# Substitutions in a nanobody against an autotransporter-associated repeat protein

The target is an autotransporter-associated beta strand repeat-containing protein from Phyllobacteriaceae, possibly a single domain of it. Its site combines beta strands with loops rich in small and polar residues.

Target sequence: IVNSGTIRAGAGADAIGWLPSVTPTTGVIRLELQDGSQIFGNVVANATATTDRLRLSGTGFSILDGSIGSAGQYRNFDIFEKTGSGTWALTADNTATTNWDIQQGTLQLGNGGTSGSIIGDVVNAGTLAFNRSDVLTYGGVISGTGTVSQIGSGTTILTGANN

Starting nanobody, the first lead: QVQLQESGGGLVQAGGSLRLSCAASGSSFRSYNMGWYRQAPGKLRELVAAIKATGGIAYADSVKGRFTISRDNAKNTVYLQMNSLKAEDTAVYYCNALFILGEERYDYWGQGTQVTVSS

The two are predicted to dock like this:
């Protein structure tokens, strides 16, 4: 599934899922969010698979305001990628552990405020940016050849075993 | 790399309970998908329960409602609470850690712990 428009679920329904009435136990779910993507409602991937992918792509600037993880909006994904030359800003404070592969462009934590964070490791061939106005401590391991940037007015404290 | 050590197995009567623990050494435990597998003699190893780094939980149908997987990232430990045990639950139980980042996927396995359910 590649989305650059609006997807809206009815009240109490999932916006994207293996239609909960259908039990997808073997398929690979690949969700790519491009510029202008808006999803209202939960996106529920297969809890038993280990190959479900959430990809943030595009060439512009976009905000992902839903949280990721089993209690969040984007559930049961296993592979997390940032591709494309654009920027995705994560504005939810994610408490589930997600390991991100930044292949191109910028994955940005926050958008100038006091929210937007991840827990987990990052391999970075693009840019990992911190854009918060407060103090953020990030404990994940950052590896790869890409740039780590502090662009917000606040302070970012890196405590992981970075390479 | 991570090293895994299971404990808590043993002999128990049918209807009883056991709690398995798997202690992990090494870094980044919270970044691993953790799982319990079991293998009875003459059978293939099968998934019992999994708990992903993202918090997603899956169970084999044969253990749903009886087994509960949990993890404690501060203690680098994953648990399997096994209630209402049956003779068919007799097996060696293995802890598994799966790391996924980009194109890389690494599996690590413990040595196993024997669970024997007597009737």
């Amino acid at each position: 599934i590649v989305n650059s428009g609006t997807i809206r679920a009815g009240a109490g329904a999932d916006a994207i899922g293996w239609l909960p009435s259908v039990t997808p136990t073997t398929g690979v779910i690949r969700l790519e969010l491009q510029d202008g993507s808006q999803i209202f409602g939960n996106v529920v991937a297969n809890a038993t698979a280990t190959t479900d992918r959430l990809r943030l792509s595009g060439t512009g600037f976009s905000i992902l305001d839903g949280s990721i993880g089993s209690a969040g909006q984007y559930r049961n994904f296993d592979i997390f990628e940032k591709t494309g030359s654009g920027t995705w800003a994560l504005t939810a404070d994610n408490t589930a552990t997600t390991n991100w592969d930044i292949q191109q462009g910028t994955l940005q934590l926050g958008n100038g405020g006091t929210s937007g964070s991840i827990i987990g490791d990052v391999v970075n061939a693009g840019t990992l940016a911190f854009n918060r106005s407060d103090v953020l401590t990030y404990g994940g391991v950052i590896s790869g050849t890409g740039t780590v940037s502090q662009i917000g007015s606040g302070t970012t404290i890196l405590t992981g075993a970075n390479n | 790399q991570v090293q895994l050590q299971e404990s808590g197995g043993g002999l128990v009567q049918a209807g009883g309970s056991l709690r398995l623990s798997c202690a992990a050494s090494g870094s980044s435990f919270r970044s691993y998908n953790m799982g319990w597998y079991r293998q009875a003699p003459g059978k293939l190893r099968e998934l019992v329960a999994a708990i992903k780094a993202t918090g997603g939980i899956a169970y084999a149908d044969s253990v749903k409602g009886r087994f509960t997987i949990s993890r404690d990232n501060a203690k680098n430990t994953v648990y399997l609470q096994m209630n209402s045990l049956k003779a068919e639950d007799t097996a060696v139980y293995y802890c598994n850690a799966l790391f996924i980042l980009g194109e890389e996927r690494y599996d690590y396995w413990g040595q196993g712990t024997q669970v024997t359910v007597s009737s």

All structures and binding outcomes here come from computation, not experiment. Numbering runs sequentially along each chain, without an antibody scheme.

## Trial 1

Q: What does Arg30Met + Ile57Val + Gly102Gln, spanning the three CDRs, do?

A: The predicted effect is strongly negative, and no reliable complex emerges. In the lead, binder Arg30 hydrogen-bonds to target Thr97 and Gly139 and rests against Ile119, while the other two positions hardly touch the target. Methionine lacks arginine's polar tip, but no substitution can be singled out.

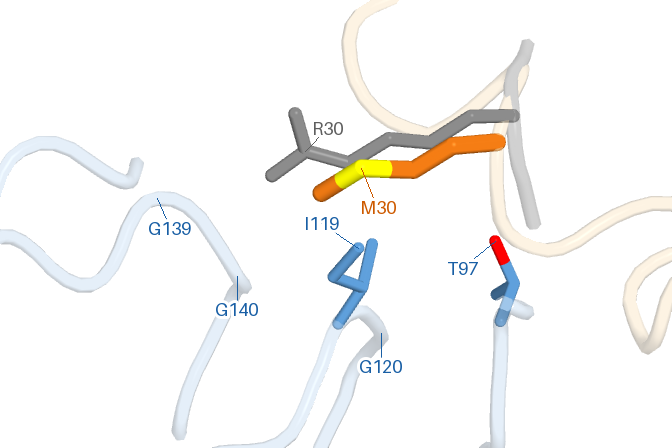
Arg30Met near target Thr97, Ile119 and Gly139, with the old side chain gray, the new one orange and target residues blue. These views use one predicted model apiece and draw its polar contacts as dashes; only those that persist from model to model count as bonds in the text.

## Trial 2

Q: How does Ser28Phe + Gly55Phe + Leu98Lys, one per CDR, fare?

A: It is predicted to bind worse. The phenylalanines reach target Val141 and Ala96, but position 55 loses its backbone hydrogen bond to Ser70, and position 98 leaves Thr50. Hydrogen bonds from binder Ile100 and Arg105 also disappear, apparently outweighing the new packing.

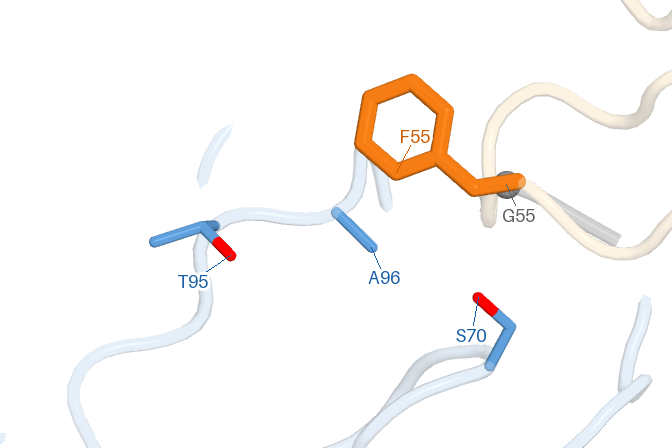
Gly55Phe near target Ser70 and Ala96.

## Trial 3

Q: What follows from Ala53Ser in CDR2?

A: The predicted effect is positive, making this the current lead. Serine keeps alanine's packing and backbone pairing with target Thr97. Its small hydroxyl adds a hydrogen bond to that residue's backbone, which probably explains the gain.

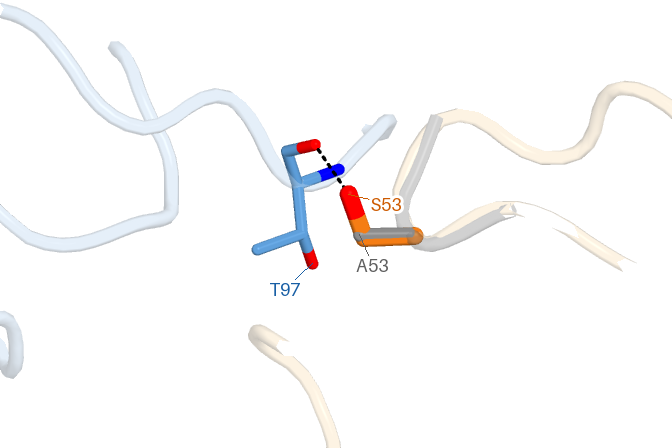
Ala53Ser beside target Thr97.

## Trial 4

Q: What does Leu98Ser + Ile100Leu + Leu101Val do in CDR3?

A: Predicted binding is much worse, with no dependable pose. In the current lead, binder Leu98 and Ile100 lie against target Thr50, and Leu101 covers Asn99, Trp100 and Val123. Shrinking or reshaping all three may undo that fit.

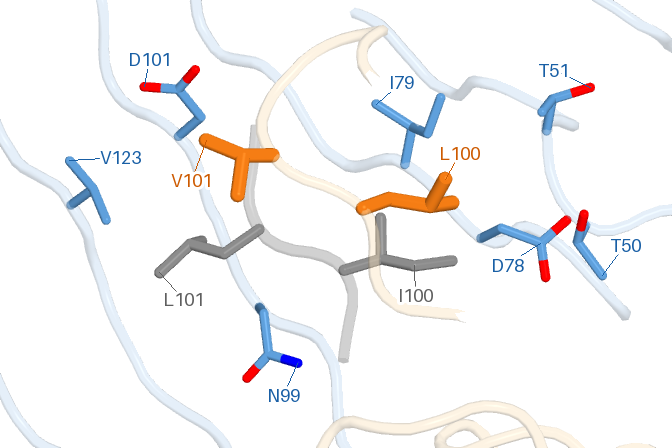
Ile100Leu + Leu101Val near target Thr50, Asn99 and Val123.

## Trial 5

Q: What about Leu101Asn alone?

A: The predicted effect is strongly negative, and the nanobody cannot be placed reliably. Asparagine is close to leucine in size but polar, suggesting that the patch around target Trp100 and Val123 needs a nonpolar partner.

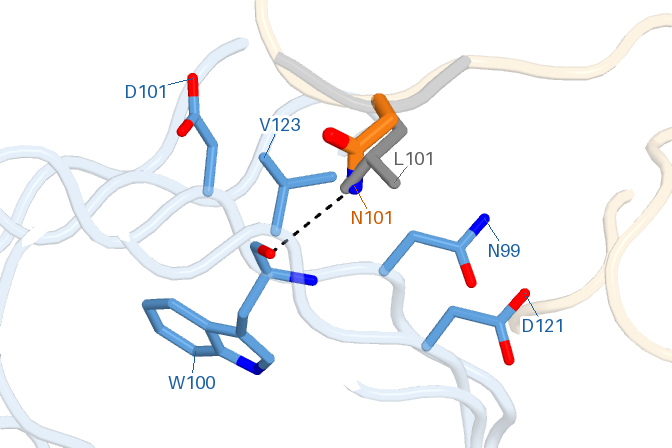
Leu101Asn near target Asn99, Trp100 and Val123.

## Trial 6

Q: How does Ser53Asn + Thr54Met + Leu101Phe, in CDR2 and CDR3, compare?

A: It is predicted to bind far worse, without a credible pose. In the current lead, binder Ser53 bonds to target Thr97, while Thr54 pairs with the Ser70 backbone and touches Phe80. All three replacements are larger, so crowding is plausible.

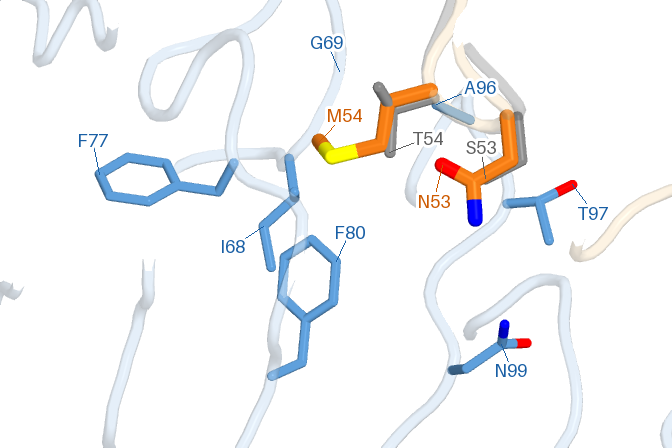
Ser53Asn + Thr54Met near target Phe80 and Thr97.

## Trial 7

Q: What comes of Gly55Asn + Phe99Tyr, in CDR2 and CDR3?

A: The pair is predicted to bind better and becomes the current lead. Binder Asn55 retains the backbone hydrogen bond to target Ser70. Phenylalanine only grazed target Asp121, whereas tyrosine hydrogen-bonds to it. A hydroxyl suits that carboxylate and may explain the gain, though neither substitution is tested alone.

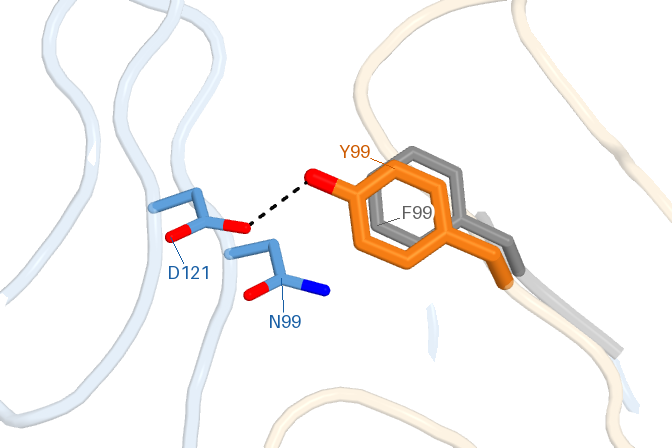
Phe99Tyr near target Asn99 and Asp121.

## Trial 8

Q: What does Ser31Asn do in CDR1?

A: The predicted effect is neutral, so serine stays. Asparagine keeps the backbone hydrogen bond to target Asn99, adds side-chain bonds to Asn99 and Asp121, and touches Thr97. These contacts do not explain the lack of gain.

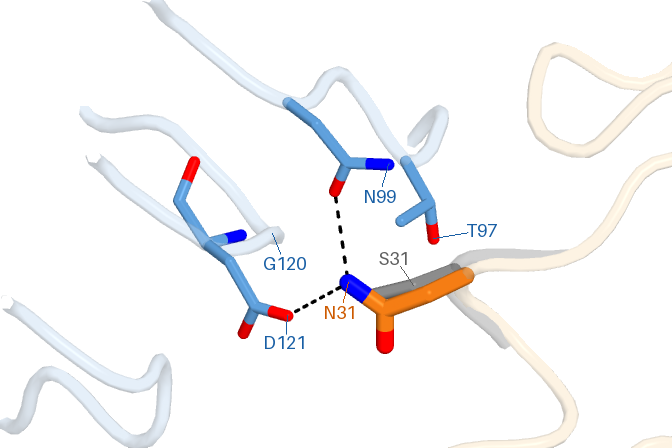
Ser31Asn near target Thr97, Asn99 and Asp121.

## Trial 9

Q: How does Leu101Tyr + Arg105His in CDR3 fare?

A: It is predicted to bind much worse. Histidine preserves arginine's hydrogen bonds to target Thr50, and binder Glu103 gains a salt bridge to the target's Arg30. Tyrosine, however, keeps only target Val123, losing Asn99 and Trp100, so its bulky ring is the likelier cause.

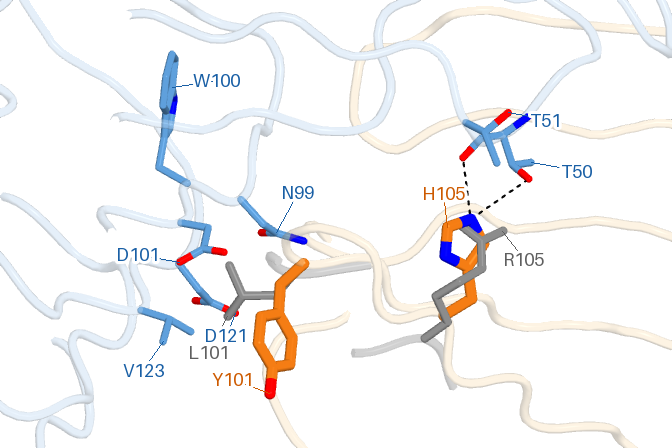
Leu101Tyr + Arg105His near target Thr50, Trp100 and Val123.

## Trial 10

Q: What follows from Arg30Asn + Lys52Ser + Ala58Thr, in CDR1 and CDR2?

A: The predicted effect is strongly negative, with no trustworthy pose. In the current lead, binder Lys52 forms a salt bridge with target Asp78 and bonds to the backbones of Ala47, Ala49 and Asn76. Serine lacks that reach and charge. Altering binder Arg30, by target Thr97, or Ala58, against Ala47 and Thr48, may also contribute.

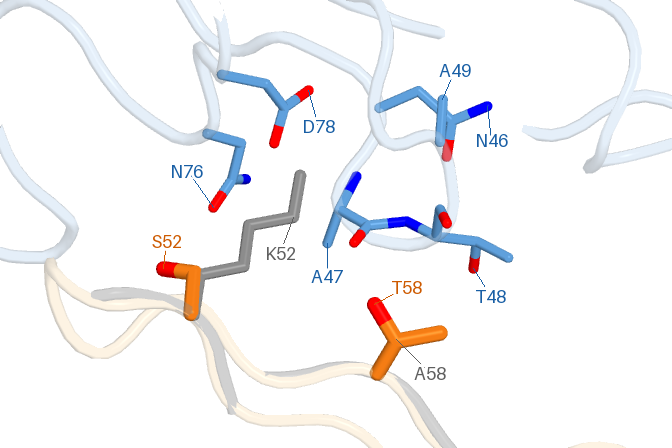
Lys52Ser + Ala58Thr laid onto the earlier pose, near target Ala47, Thr48 and Asp78.

## Trial 11

Q: What does Thr54Tyr + Gly56Ala + Gly102Asn, in CDR2 and CDR3, do?

A: Predicted binding falls sharply, and placement becomes uncertain. Tyrosine may be too large where binder Thr54 meets target Phe80. Both glycines had only marginal contacts, but they may permit backbone turns that other residues disfavor.

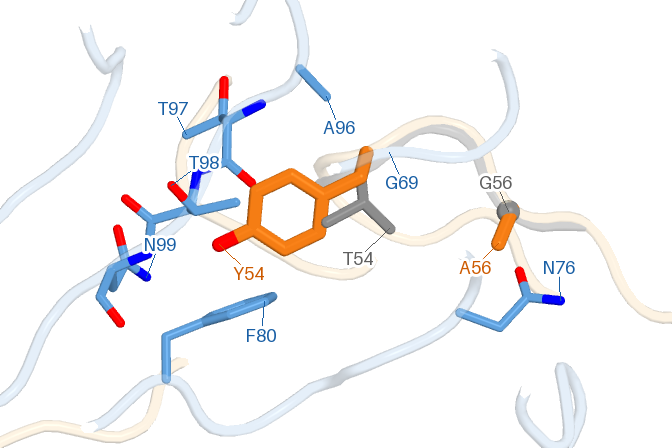
Thr54Tyr + Gly56Ala laid onto the earlier pose, near target Asn76 and Phe80.

## Trial 12

Q: How does Ser53Ala + Arg105Leu, in CDR2 and CDR3, compare?

A: It is predicted to bind worse. Alanine gives up the extra bond to target Thr97 from trial 3, and leucine cannot replace arginine's bonds to Thr50. Binder Ile100 also loses its backbone bond to target Asn99. Wider packing by binder Leu101 apparently does not compensate.

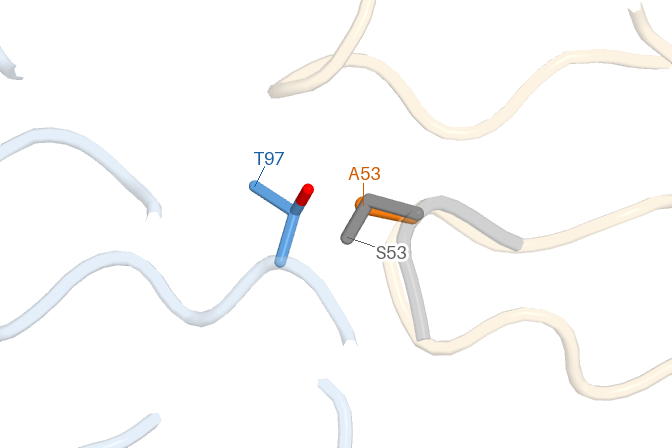
Ser53Ala beside target Thr97.

## Trial 13

Q: What comes of Gly56Tyr + Tyr99Trp + Gly102Pro, in CDR2 and CDR3?

A: The predicted effect is heavily negative, and no convincing complex forms. Tryptophan removes the hydroxyl facing target Asp121, while a large ring and a rigid proline replace flexible glycines. Any of these could be responsible.

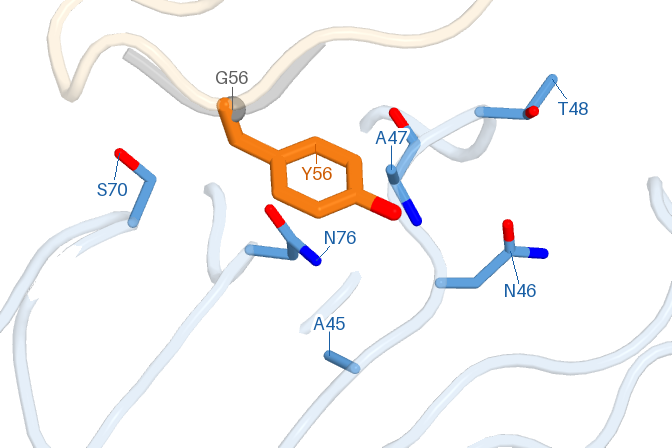
Gly56Tyr laid onto the earlier pose, near target Ala47, Ser70 and Asn76.

## Trial 14

Q: What about Gly102Glu alone in CDR3?

A: It is predicted to bind far worse, with no reliable pose. Glycine merely brushes target Ile79 and Asp101. Glutamate might repel Asp101, but neutral replacements also accompany large losses in trials 1, 11 and 13, so a need for glycine's compactness or flexibility fits more broadly.

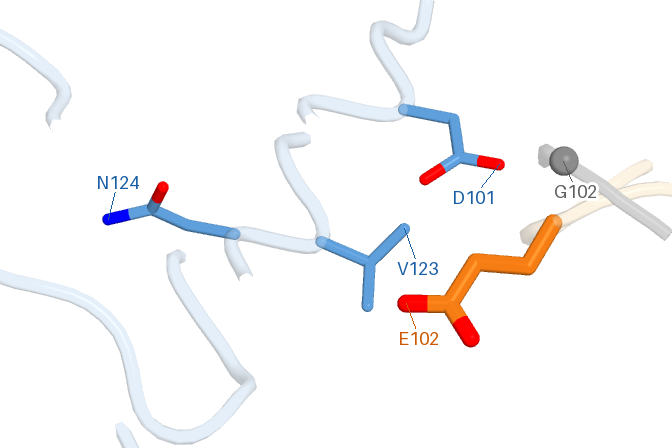
Gly102Glu laid onto the earlier pose, near target Asp101 and Val123.

## Trial 15

Q: What does Ser28Gly + Leu101Ile + Glu103Ser, in CDR1 and CDR3, do?

A: The predicted effect is positive, and this becomes the current lead. Isoleucine keeps leucine's contacts and extends to target Asp121 and Val122, while binder Tyr99 now packs against target Asn99. Binder Ser103 removes a negative charge near target Glu81, and position 28 loses only a faint contact. Better packing and less repulsion may both help.

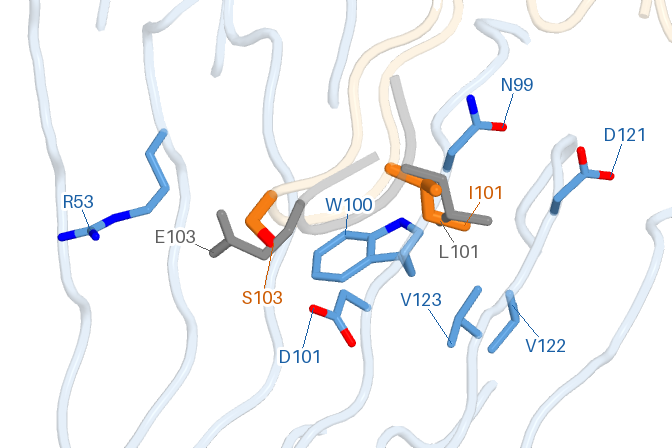
Leu101Ile + Glu103Ser near target Trp100, Asp101, Val122 and Val123.

## Trial 16

Q: How does Gly56Phe in CDR2 fare?

A: It is predicted to bind much worse. The ring contacts target Ala47 and Asn76, but binder Thr54 loses its backbone pairing with Ser70, Lys52 its packing on Ala47, and Ser31 its side-chain bond to Asn99. A side chain here seems to displace its neighbors.

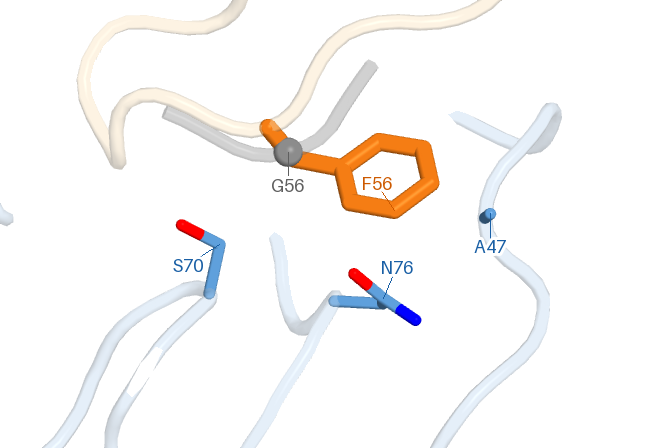
Gly56Phe near target Ala47, Ser70 and Asn76.

## Trial 17

Q: What follows from Ser31Lys in CDR1?

A: The predicted effect is negative. Lysine gains a salt bridge to target Asp121 but loses serine's backbone and side-chain bonds to Asn99. Since asparagine is tolerated, this position appears to suit short polar residues.

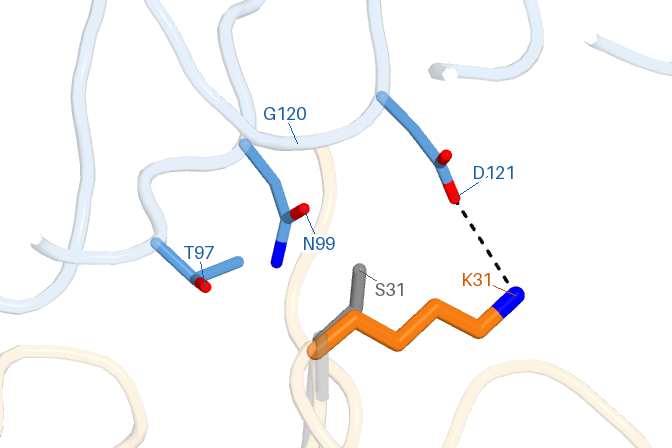
Ser31Lys near target Asn99 and Asp121.

## What the predictions favor

The best design comes from trial 15 and carries Ser28Gly + Ala53Ser + Gly55Asn + Phe99Tyr + Leu101Ile + Glu103Ser. It is predicted to bind far better than the start, with a confidently modelled interface.

Final sequence: QVQLQESGGGLVQAGGSLRLSCAASGSGFRSYNMGWYRQAPGKLRELVAAIKSTNGIAYADSVKGRFTISRDNAKNTVYLQMNSLKAEDTAVYYCNALYIIGSERYDYWGQGTQVTVSS

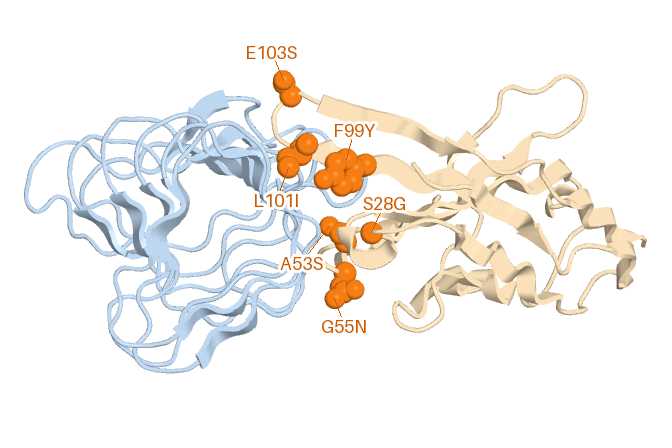
The final complex, with the target pale blue, the binder pale orange and side chains that differ from the start as orange spheres.

In CDR1 and CDR2, the predictions favor a short polar residue at 31 for target Asn99, lysine at 52 for Asp78, serine at 53 for Thr97, and threonine at 54 by Ser70 and Phe80. In CDR3, they favor tyrosine at 99 for target Asp121, leucine or isoleucine at 101 over Trp100 and Val123, and both Leu98 and a hydrogen-bonding residue at 105 for Thr50. Support for 52, 54, 98, 99 and 105 comes only from combined substitutions and modelled contacts.

They disfavor replacing binder Gly56 or Gly102, polar or aromatic residues at 101, possibly an acid at 103, and added bulk that costs existing backbone hydrogen bonds.